Q: What surface of the target does this antibody Fv cover?

A: The target is a WXG100 family type VII secretion target from Pseudoclavibacter. The Fv covers a largely helical face, rich in acidic side chains with small alanines among them. All structures here are computed, as is every verdict on whether a swap strengthens, weakens or maintains binding.

Q: Here are the sequences, each chain numbered sequentially, with HC and LC marking the binder's heavy and light chains.

Target: MMQGGNPEDMERVKTVIETERGEVEQAMRALQAQVDSLIPDIWNGPDADAFVAEFNGDVVSRFEAVLQDMETAANELGRNAEEQRMTSAS

Starting Fv: VH: QVQLQESGPGLVKPSQTLSLTCTVSAYSITGKYSWNWIRQHPGKGLEWIGYIDGEGLILYNPSLKSRVTISRDTSKNQFSLKLSSVTAADTAVYYCARLDKTRGVDSWGQGTTLTVSS VL: DIQMTQSPSSLSASVGDRVTITCRASQNISRLVAWYQQKPGKVPKPLIYSASRLQSGVPSRFSGSGSGTDFTLTISSLQPEDVATYFCHQYYRSPFTFGAGTKLELK

Backbone model:
Amino acid sequence: MMQGGNPEDMERVKTVIETERGEVEQAMRALQAQVDSLIPDIWNGPDADAFVAEFNGDVVSRFEAVLQDMETAANELGRNAEEQRMTSAS
Amino acid sequence: QVQLQESGPGLVKPSQTLSLTCTVSAYSITGKYSWNWIRQHPGKGLEWIGYIDGEGLILYNPSLKSRVTISRDTSKNQFSLKLSSVTAADTAVYYCARLDKTRGVDSWGQGTTLTVSS
Amino acid sequence: DIQMTQSPSSLSASVGDRVTITCRASQNISRLVAWYQQKPGKVPKPLIYSASRLQSGVPSRFSGSGSGTDFTLTISSLQPEDVATYFCHQYYRSPFTFGAGTKLELK
């Protein structure tokens, strides 16, 4: 097993992660908008307000944490690709 | 009634790491709320730093994410903030706060002043 | 990020006046807005949640309204103890953000 990586492939994967992160966020915001549309016209009252707030506080927050992890992974991959280039260029 | 109390240093030198702990009484930090760090800058601005919730899910303000770590110790009913590489811009009153998904922040700590000075 | 534009930044009013403070969100935040009162040297105190719901122990002269992007805090008849800075806060989408505050003073 050789150590290191191919920086061009690492950057390609980084770009895929960034693109898919954008798609995940778009889908999550569309879902969030659907849930928000429940109040007040479809469902009205304190229970409805609580459901919408809990959805935003539970489900949405888990997606937002995943999005932050995807960003961290993409950034880490970019740093590793740059380090690999510097090693190869010397 | 839930009580939150911040503890940590009042003065930190530039480039050092700020470490704050919030001790929570009368309610378990593993309950249904999120446990937040919020700071108030001189000139009255409030900035949300991040939270850890009852299940241990962590979320950071993207503007601070590269320098911030939030953690908890459930056996002591405490949650903590570490902010690395501080500058004068990090001078603020730091609050821990309990946030309810429907009611927003319903309890604030007393706040602790951090000054970043050489 | 969702910006909360709060206005006015300060105002003066007399005891008994009706006071209105507004926040505008840069995008739809449903009704997930809270309002806080902060007196000098004190921690913020919760007033309103879910745009219009009164926190326990808050006098009925305080009210909130709005949904979507435009939100209002109203004090129906100002009392001397209402002198404070007021903040709006959205907890709809991270990063959670606050308005810049409205400093309310007596004339």
């Amino acid at each position: 097993m050789m150590q290191g990586g191919n920086p061009e492939d690492m950057e390609r994967v980084k770009t895929v992660i960034e693109t898919e992160r954008g798609e995940v966020e778009q889908a999550m915001r569309a879902l969030q908008a659907q849930v928000d549309s429940l109040i007040p016209d479809i469902w009205n009252g304190p229970d409805a307000d609580a459901f919408v707030a809990e959805f935003n506080g539970d489900v949405v927050s888990r997606f937002e944490a995943v999005l932050q992890d995807m960003e961290t992974a993409a950034n880490e991959l970019g740093r590793n690709a740059e380090e690999q280039r510097m090693t190869s260029a010397s | 009634q839930v009580q939150l109390q911040e503890s940590g240093p009042g003065l930190v030198k530039p480039s050092q790491t700020l470490s704050l702990t919030c001790t929570v009484s009368a309610y378990s930090i593993t309950g249904k709320y999120s446990w937040n760090w919020i700071r108030q800058h001189p000139g009255k601005g409030l900035e949300w730093i991040g939270y850890i919730d009852g299940e241990g899910l962590i979320l950071y303000n993207p503007s601070l994410k590269s320098r911030v770590t939030i953690s908890r110790d459930t056996s002591k009913n405490q949650f903590s903030l570490k902010l690395s590489s501080v500058t004068a811009a990090d001078t603020a009153v730091y609050y821990c706060a309990r946030l309810d998904k429907t009611r927003g922040v319903d309890s604030w700590g007393q706040g602790t002043t951090l000054t970043v000075s050489s | 990020d969702i910006q909360m534009t709060q206005s006015p930044s300060s105002l003066s009013a007399s005891v008994g006046d009706r006071v209105t403070i507004t926040c505008r969100a840069s995008q739809n935040i449903s009704r997930l807005v809270a309002w806080y009162q902060q007196k000098p040297g004190k921690v913020p105190k919760p007033l309103i949640y879910s745009a219009s719901r009164l926190q326990s122990g808050v006098p009925s002269r305080f009210s909130g309204s709005g949904s979507g992007t435009d939100f209002t805090l109203t004090i129906s008849s100002l009392q001397p103890e209402d002198v404070a800075t007021y903040f709006c806060h959205q907890y709809y989408r991270s990063p959670f953000t606050f308005g810049a505050g409205t400093k309310l003073e007596l004339k």

What happens with lysine in place of HC Tyr60?

A: It is predicted to be neutral, so the starting design remains the current lead. This CDR-H2 position hydrogen-bonds to target Gln68 through its backbone, which lysine does equally well.

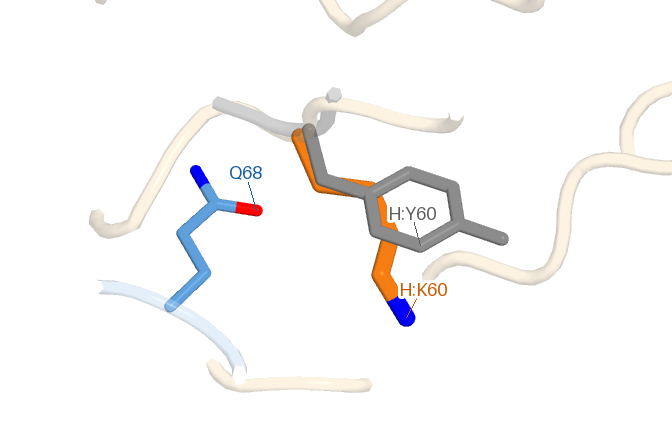
Lysine in place of HC Tyr60 near Gln68, with the old side chain gray, the new one orange and target residues blue. In every panel, a dashed line is a polar contact in that particular model; the text follows the consensus of the predictions, so the two can differ.

Q: And tryptophan in place of HC Ile58?

A: That is expected to reduce affinity, and the swap is dropped. Isoleucine only grazes target Ala65. The tryptophan design cannot be reliably placed on the target, so the cause is unclear.

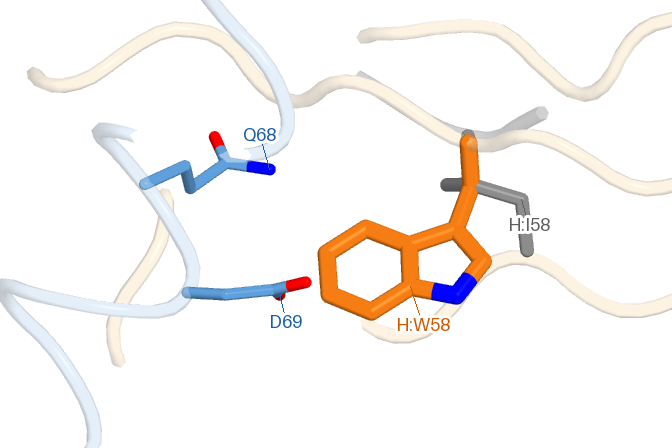
Tryptophan in place of HC Ile58, with target Gln68 and Asp69.

Q: What about glutamate in place of HC Leu59?

A: The design is predicted to bind far worse. Leucine rests against target Glu64, Ala65 and Gln68. The new arrangement is uncertain, but trading a hydrophobic group for a negative charge beside Glu64 is plausibly costly.

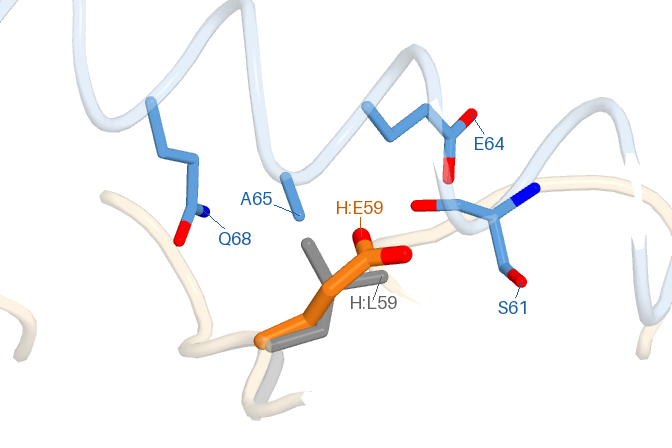
Glutamate in place of HC Leu59, overlaid on the earlier pose, with target Ser61, Glu64, Ala65 and Gln68.

Q: Asparagine in place of HC Leu57?

A: It is predicted to be deleterious. Leucine covers target Ser61, Arg62 and Ala65. No dependable pose emerges with asparagine, which may be too polar for that patch.

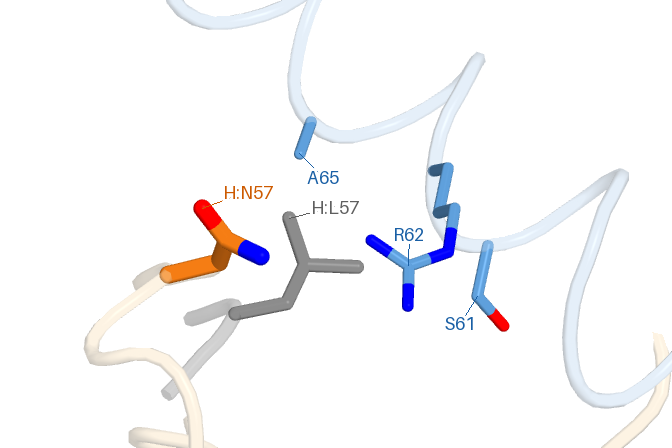
Asparagine in place of HC Leu57, with target Ser61, Arg62 and Ala65.

Q: And tryptophan in place of that same Leu57?

A: This is expected to enhance affinity and becomes the current lead. The ring keeps contact with target Arg62 and Ala65, leaves Ser61 and reaches Val66, while HC Asp53 gains a salt bridge to Arg62. A broad hydrophobic side chain seems to suit the spot.

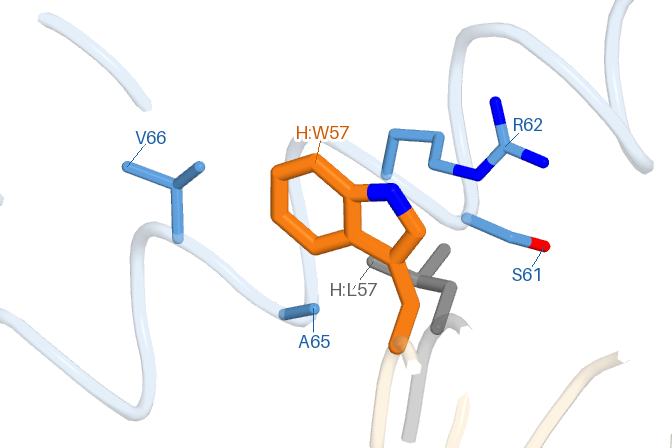
Tryptophan in place of HC Leu57, with target Ser61, Arg62, Ala65 and Val66.

Q: In CDR-L3, what does arginine in place of LC Ser94 do?

A: It is predicted to be neutral and is not kept. Serine hydrogen-bonds to target Glu64 through both backbone and side chain. Arginine instead forms a salt bridge there, touches Ser61 and bonds to the Asn56 backbone, but HC Trp57 loses Val66. Gains and losses may cancel.

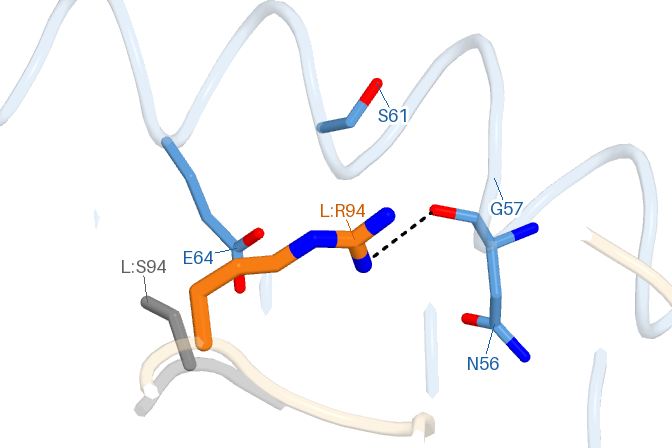
Arginine in place of LC Ser94, with target Asn56, Gly57, Ser61 and Glu64.

Q: How about leucine in place of HC Thr102, with glutamine in place of LC Arg93?

A: The design is predicted to bind better, and both swaps enter the current lead. In CDR-H3, leucine sits on target Ala53 as threonine does. Arg93 pairs with target Glu25 but lies close to the positive Arg29; glutamine gives up that salt bridge and hydrogen-bonds to Arg29. Relieved repulsion or a more hydrophobic contact could help, but neither swap is tested alone.

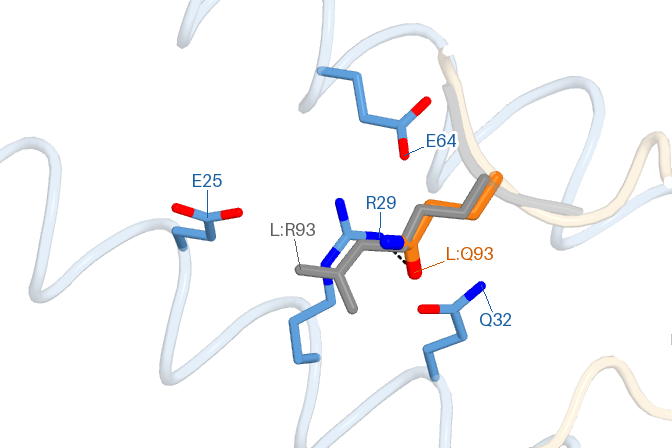
Glutamine in place of LC Arg93, with target Glu25, Arg29, Gln32 and Glu64.

Q: Asparagine in place of LC Tyr92?

A: It is predicted to be beneficial and joins the current lead. Asparagine loses tyrosine's packing against target Gln32, Asp36 and Asn56, but still hydrogen-bonds to Gln32 and Asp36 and adds a backbone bond to Gln32. LC Arg31 gains a bond to target Asn44, and LC Gln93 switches its bond from Arg29 to Gln32. The smaller residue may let the loops settle closer.

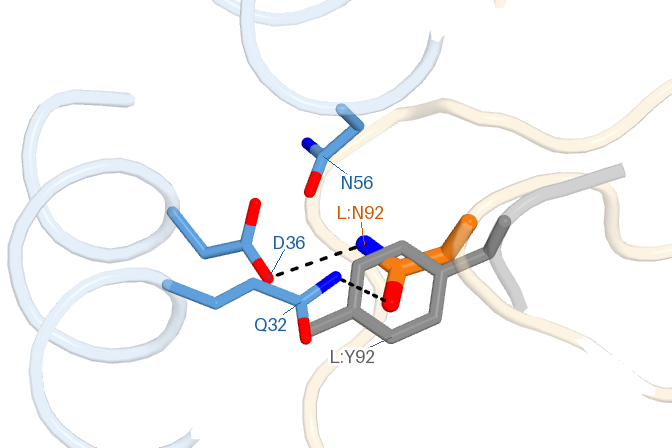
Asparagine in place of LC Tyr92, with target Gln32, Asp36 and Asn56.

Q: What of asparagine in place of LC Ser30, plus tryptophan in place of LC Gln93?

A: Together they are expected to reduce affinity. Both newcomers hydrogen-bond to target Asp36, and asparagine also reaches Val52. However, position 93 stops bonding to Gln32, and LC Ser94 loses its backbone bond to Glu64. With contacts gained as well as lost, the explanation is unclear.

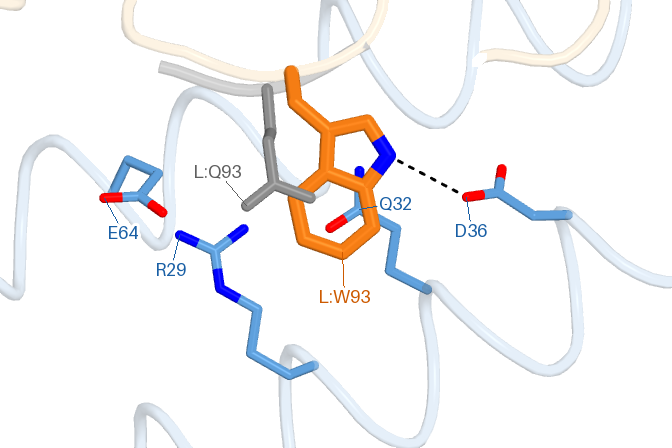
Tryptophan in place of LC Gln93, with target Arg29, Gln32, Asp36 and Glu64.

Q: Tryptophan in place of HC Leu59, with glutamine in place of LC Asn92?

A: This design is predicted to bind much worse. Its pose is too uncertain to show what becomes of leucine's packing around target Ala65 or asparagine's bonds to Gln32 and Asp36. Both replacements are larger, and either might fit poorly.

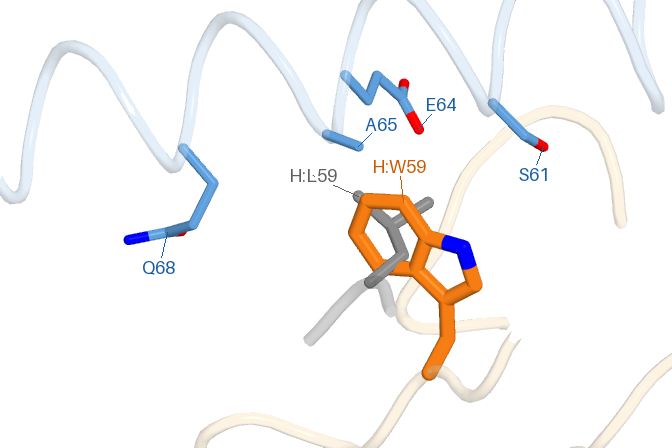
Tryptophan in place of HC Leu59, with target Ser61, Glu64, Ala65 and Gln68.

Q: Aspartate in place of HC Glu55, and lysine in place of HC Leu59?

A: The pair is predicted to be strongly deleterious. Aspartate retains the salt bridge to target Arg62, though HC Asp53 loses its own. Lysine pairs with Glu64 but abandons Ala65 and Gln68, and the framework residue HC Lys65 stops bonding to Gln68 and Thr72. The new charge pair apparently cannot offset these losses.

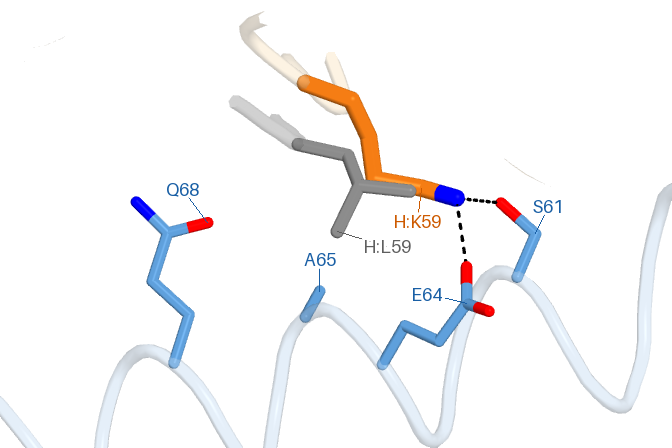
Lysine in place of HC Leu59, with target Ser61, Glu64, Ala65 and Gln68.

Q: Alanine in place of HC Leu102, alongside tyrosine in place of LC Arg31?

A: They are expected to reduce affinity sharply. Leucine lies against target Asp49 and Ala53, whereas alanine scarcely reaches Ala53. In CDR-L1, tyrosine packs against Ile39, Asp49 and Val52 and bonds to the Asp49 backbone, but lacks arginine's salt bridge to Asp49 and bond to Asn44. Either loss could matter.

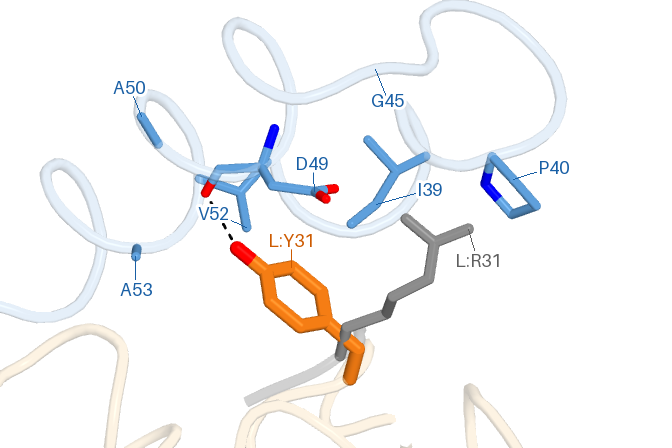
Tyrosine in place of LC Arg31, with target Ile39, Pro40, Gly45, Asp49, Ala50, Val52 and Ala53.

Q: Glycine in place of LC Ser94?

A: Predicted binding is about the same, and serine stays. The backbone bond to target Glu64 survives, suggesting that the hydroxyl's bond is dispensable.

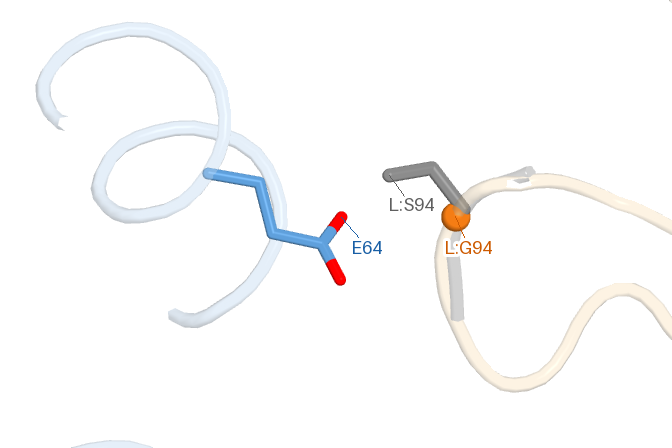
Glycine in place of LC Ser94, with target Glu64.

Q: Valine in place of HC Leu59, with asparagine in place of HC Tyr60?

A: The design is predicted to bind worse. Asparagine keeps the backbone bond to target Gln68. Valine still meets Glu64 and Ala65 but falls short of Gln68, and HC Lys65 lets go of Gln68 and Thr72. Lost reach is a plausible cause, though the swaps are not separated.

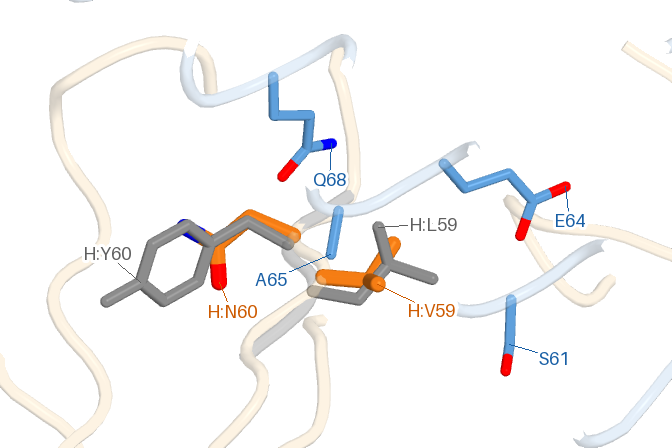
Valine in place of HC Leu59 and asparagine in place of HC Tyr60, with target Ser61, Glu64, Ala65 and Gln68.

Q: What about leucine back in place of HC Trp57?

A: It is predicted to be neutral, and tryptophan stays. Leucine covers target Arg62 and Ala65, while the Val66 contact and the salt bridge from HC Asp53 disappear. Tryptophan's earlier advantage does not show here, so it may depend on the rest of the design.

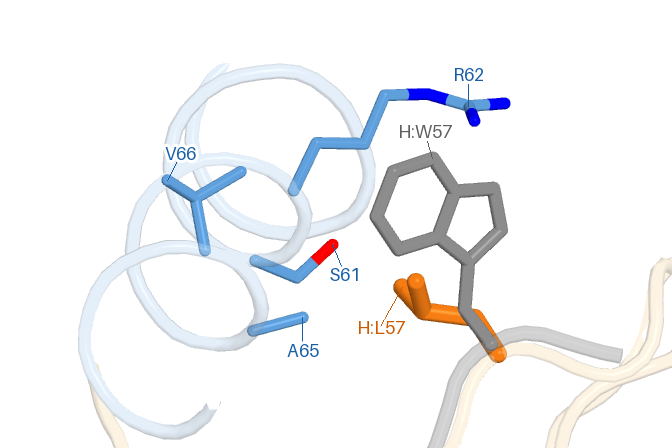
Leucine in place of HC Trp57, with target Ser61, Arg62, Ala65 and Val66.

Q: Histidine in place of HC Tyr60, and leucine in place of LC Ser94?

A: The combination is predicted to be deleterious. Histidine preserves the backbone bond to target Gln68. Leucine lies against Ser61 and Glu64 without serine's hydrogen bonds, and HC Lys65 loses a salt bridge to Glu71. Leaving Glu64 without its polar partner may hurt, but histidine could contribute too.

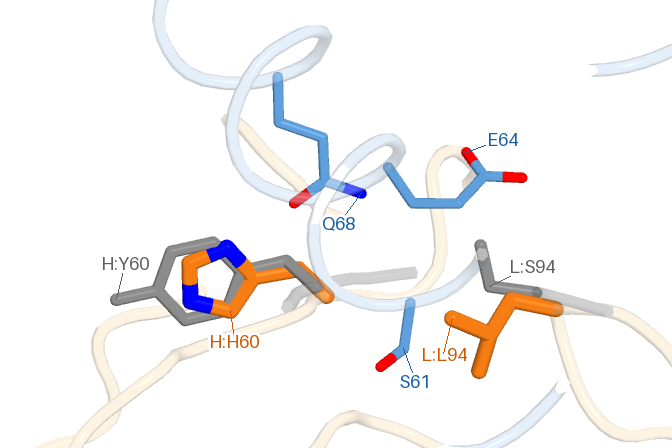
Leucine in place of LC Ser94 and histidine in place of HC Tyr60, with target Ser61, Glu64 and Gln68.

Q: Which design comes out best overall?

A: The one carrying HC Trp57, HC Leu102, LC Asn92 and LC Gln93. It is predicted to bind far better than the start, with a confidently modelled interface.

Final Fv: VH: QVQLQESGPGLVKPSQTLSLTCTVSAYSITGKYSWNWIRQHPGKGLEWIGYIDGEGWILYNPSLKSRVTISRDTSKNQFSLKLSSVTAADTAVYYCARLDKLRGVDSWGQGTTLTVSS VL: DIQMTQSPSSLSASVGDRVTITCRASQNISRLVAWYQQKPGKVPKPLIYSASRLQSGVPSRFSGSGSGTDFTLTISSLQPEDVATYFCHQYNQSPFTFGAGTKLELK

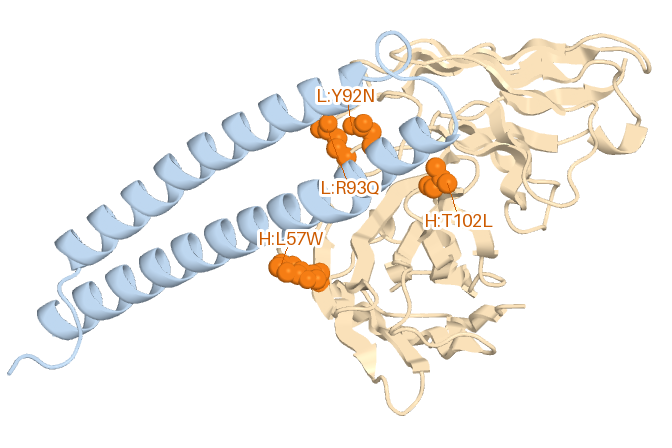
The final complex, with the target pale blue, the binder pale orange and side chains that differ from the start as orange spheres.

Q: So what does this target want from a binder?

A: The predictions favor hydrophobic cover around target Ala65: tryptophan or leucine at HC 57, and leucine at HC 59, where every design with a replacement fares worse. Charged partners flank it, with HC Asp53 and Glu55 at target Arg62 and HC Lys65 at Glu71, while HC Lys101 meets Asp58.

They also favor HC Leu102 over target Ala53, LC Arg31 at Asp49 and neutral LC Gln93 beside Arg29, although these are judged only in paired swaps. LC 92 does best with a compact amide bonding to Gln32 and Asp36. HC 60 tolerates lysine, and LC 94 accepts glycine or arginine, each keeping a polar link to the target.

The predictions argue against asparagine at HC 57, tryptophan at HC 58 and charge at HC 59, and against assuming that an added salt bridge will raise predicted affinity.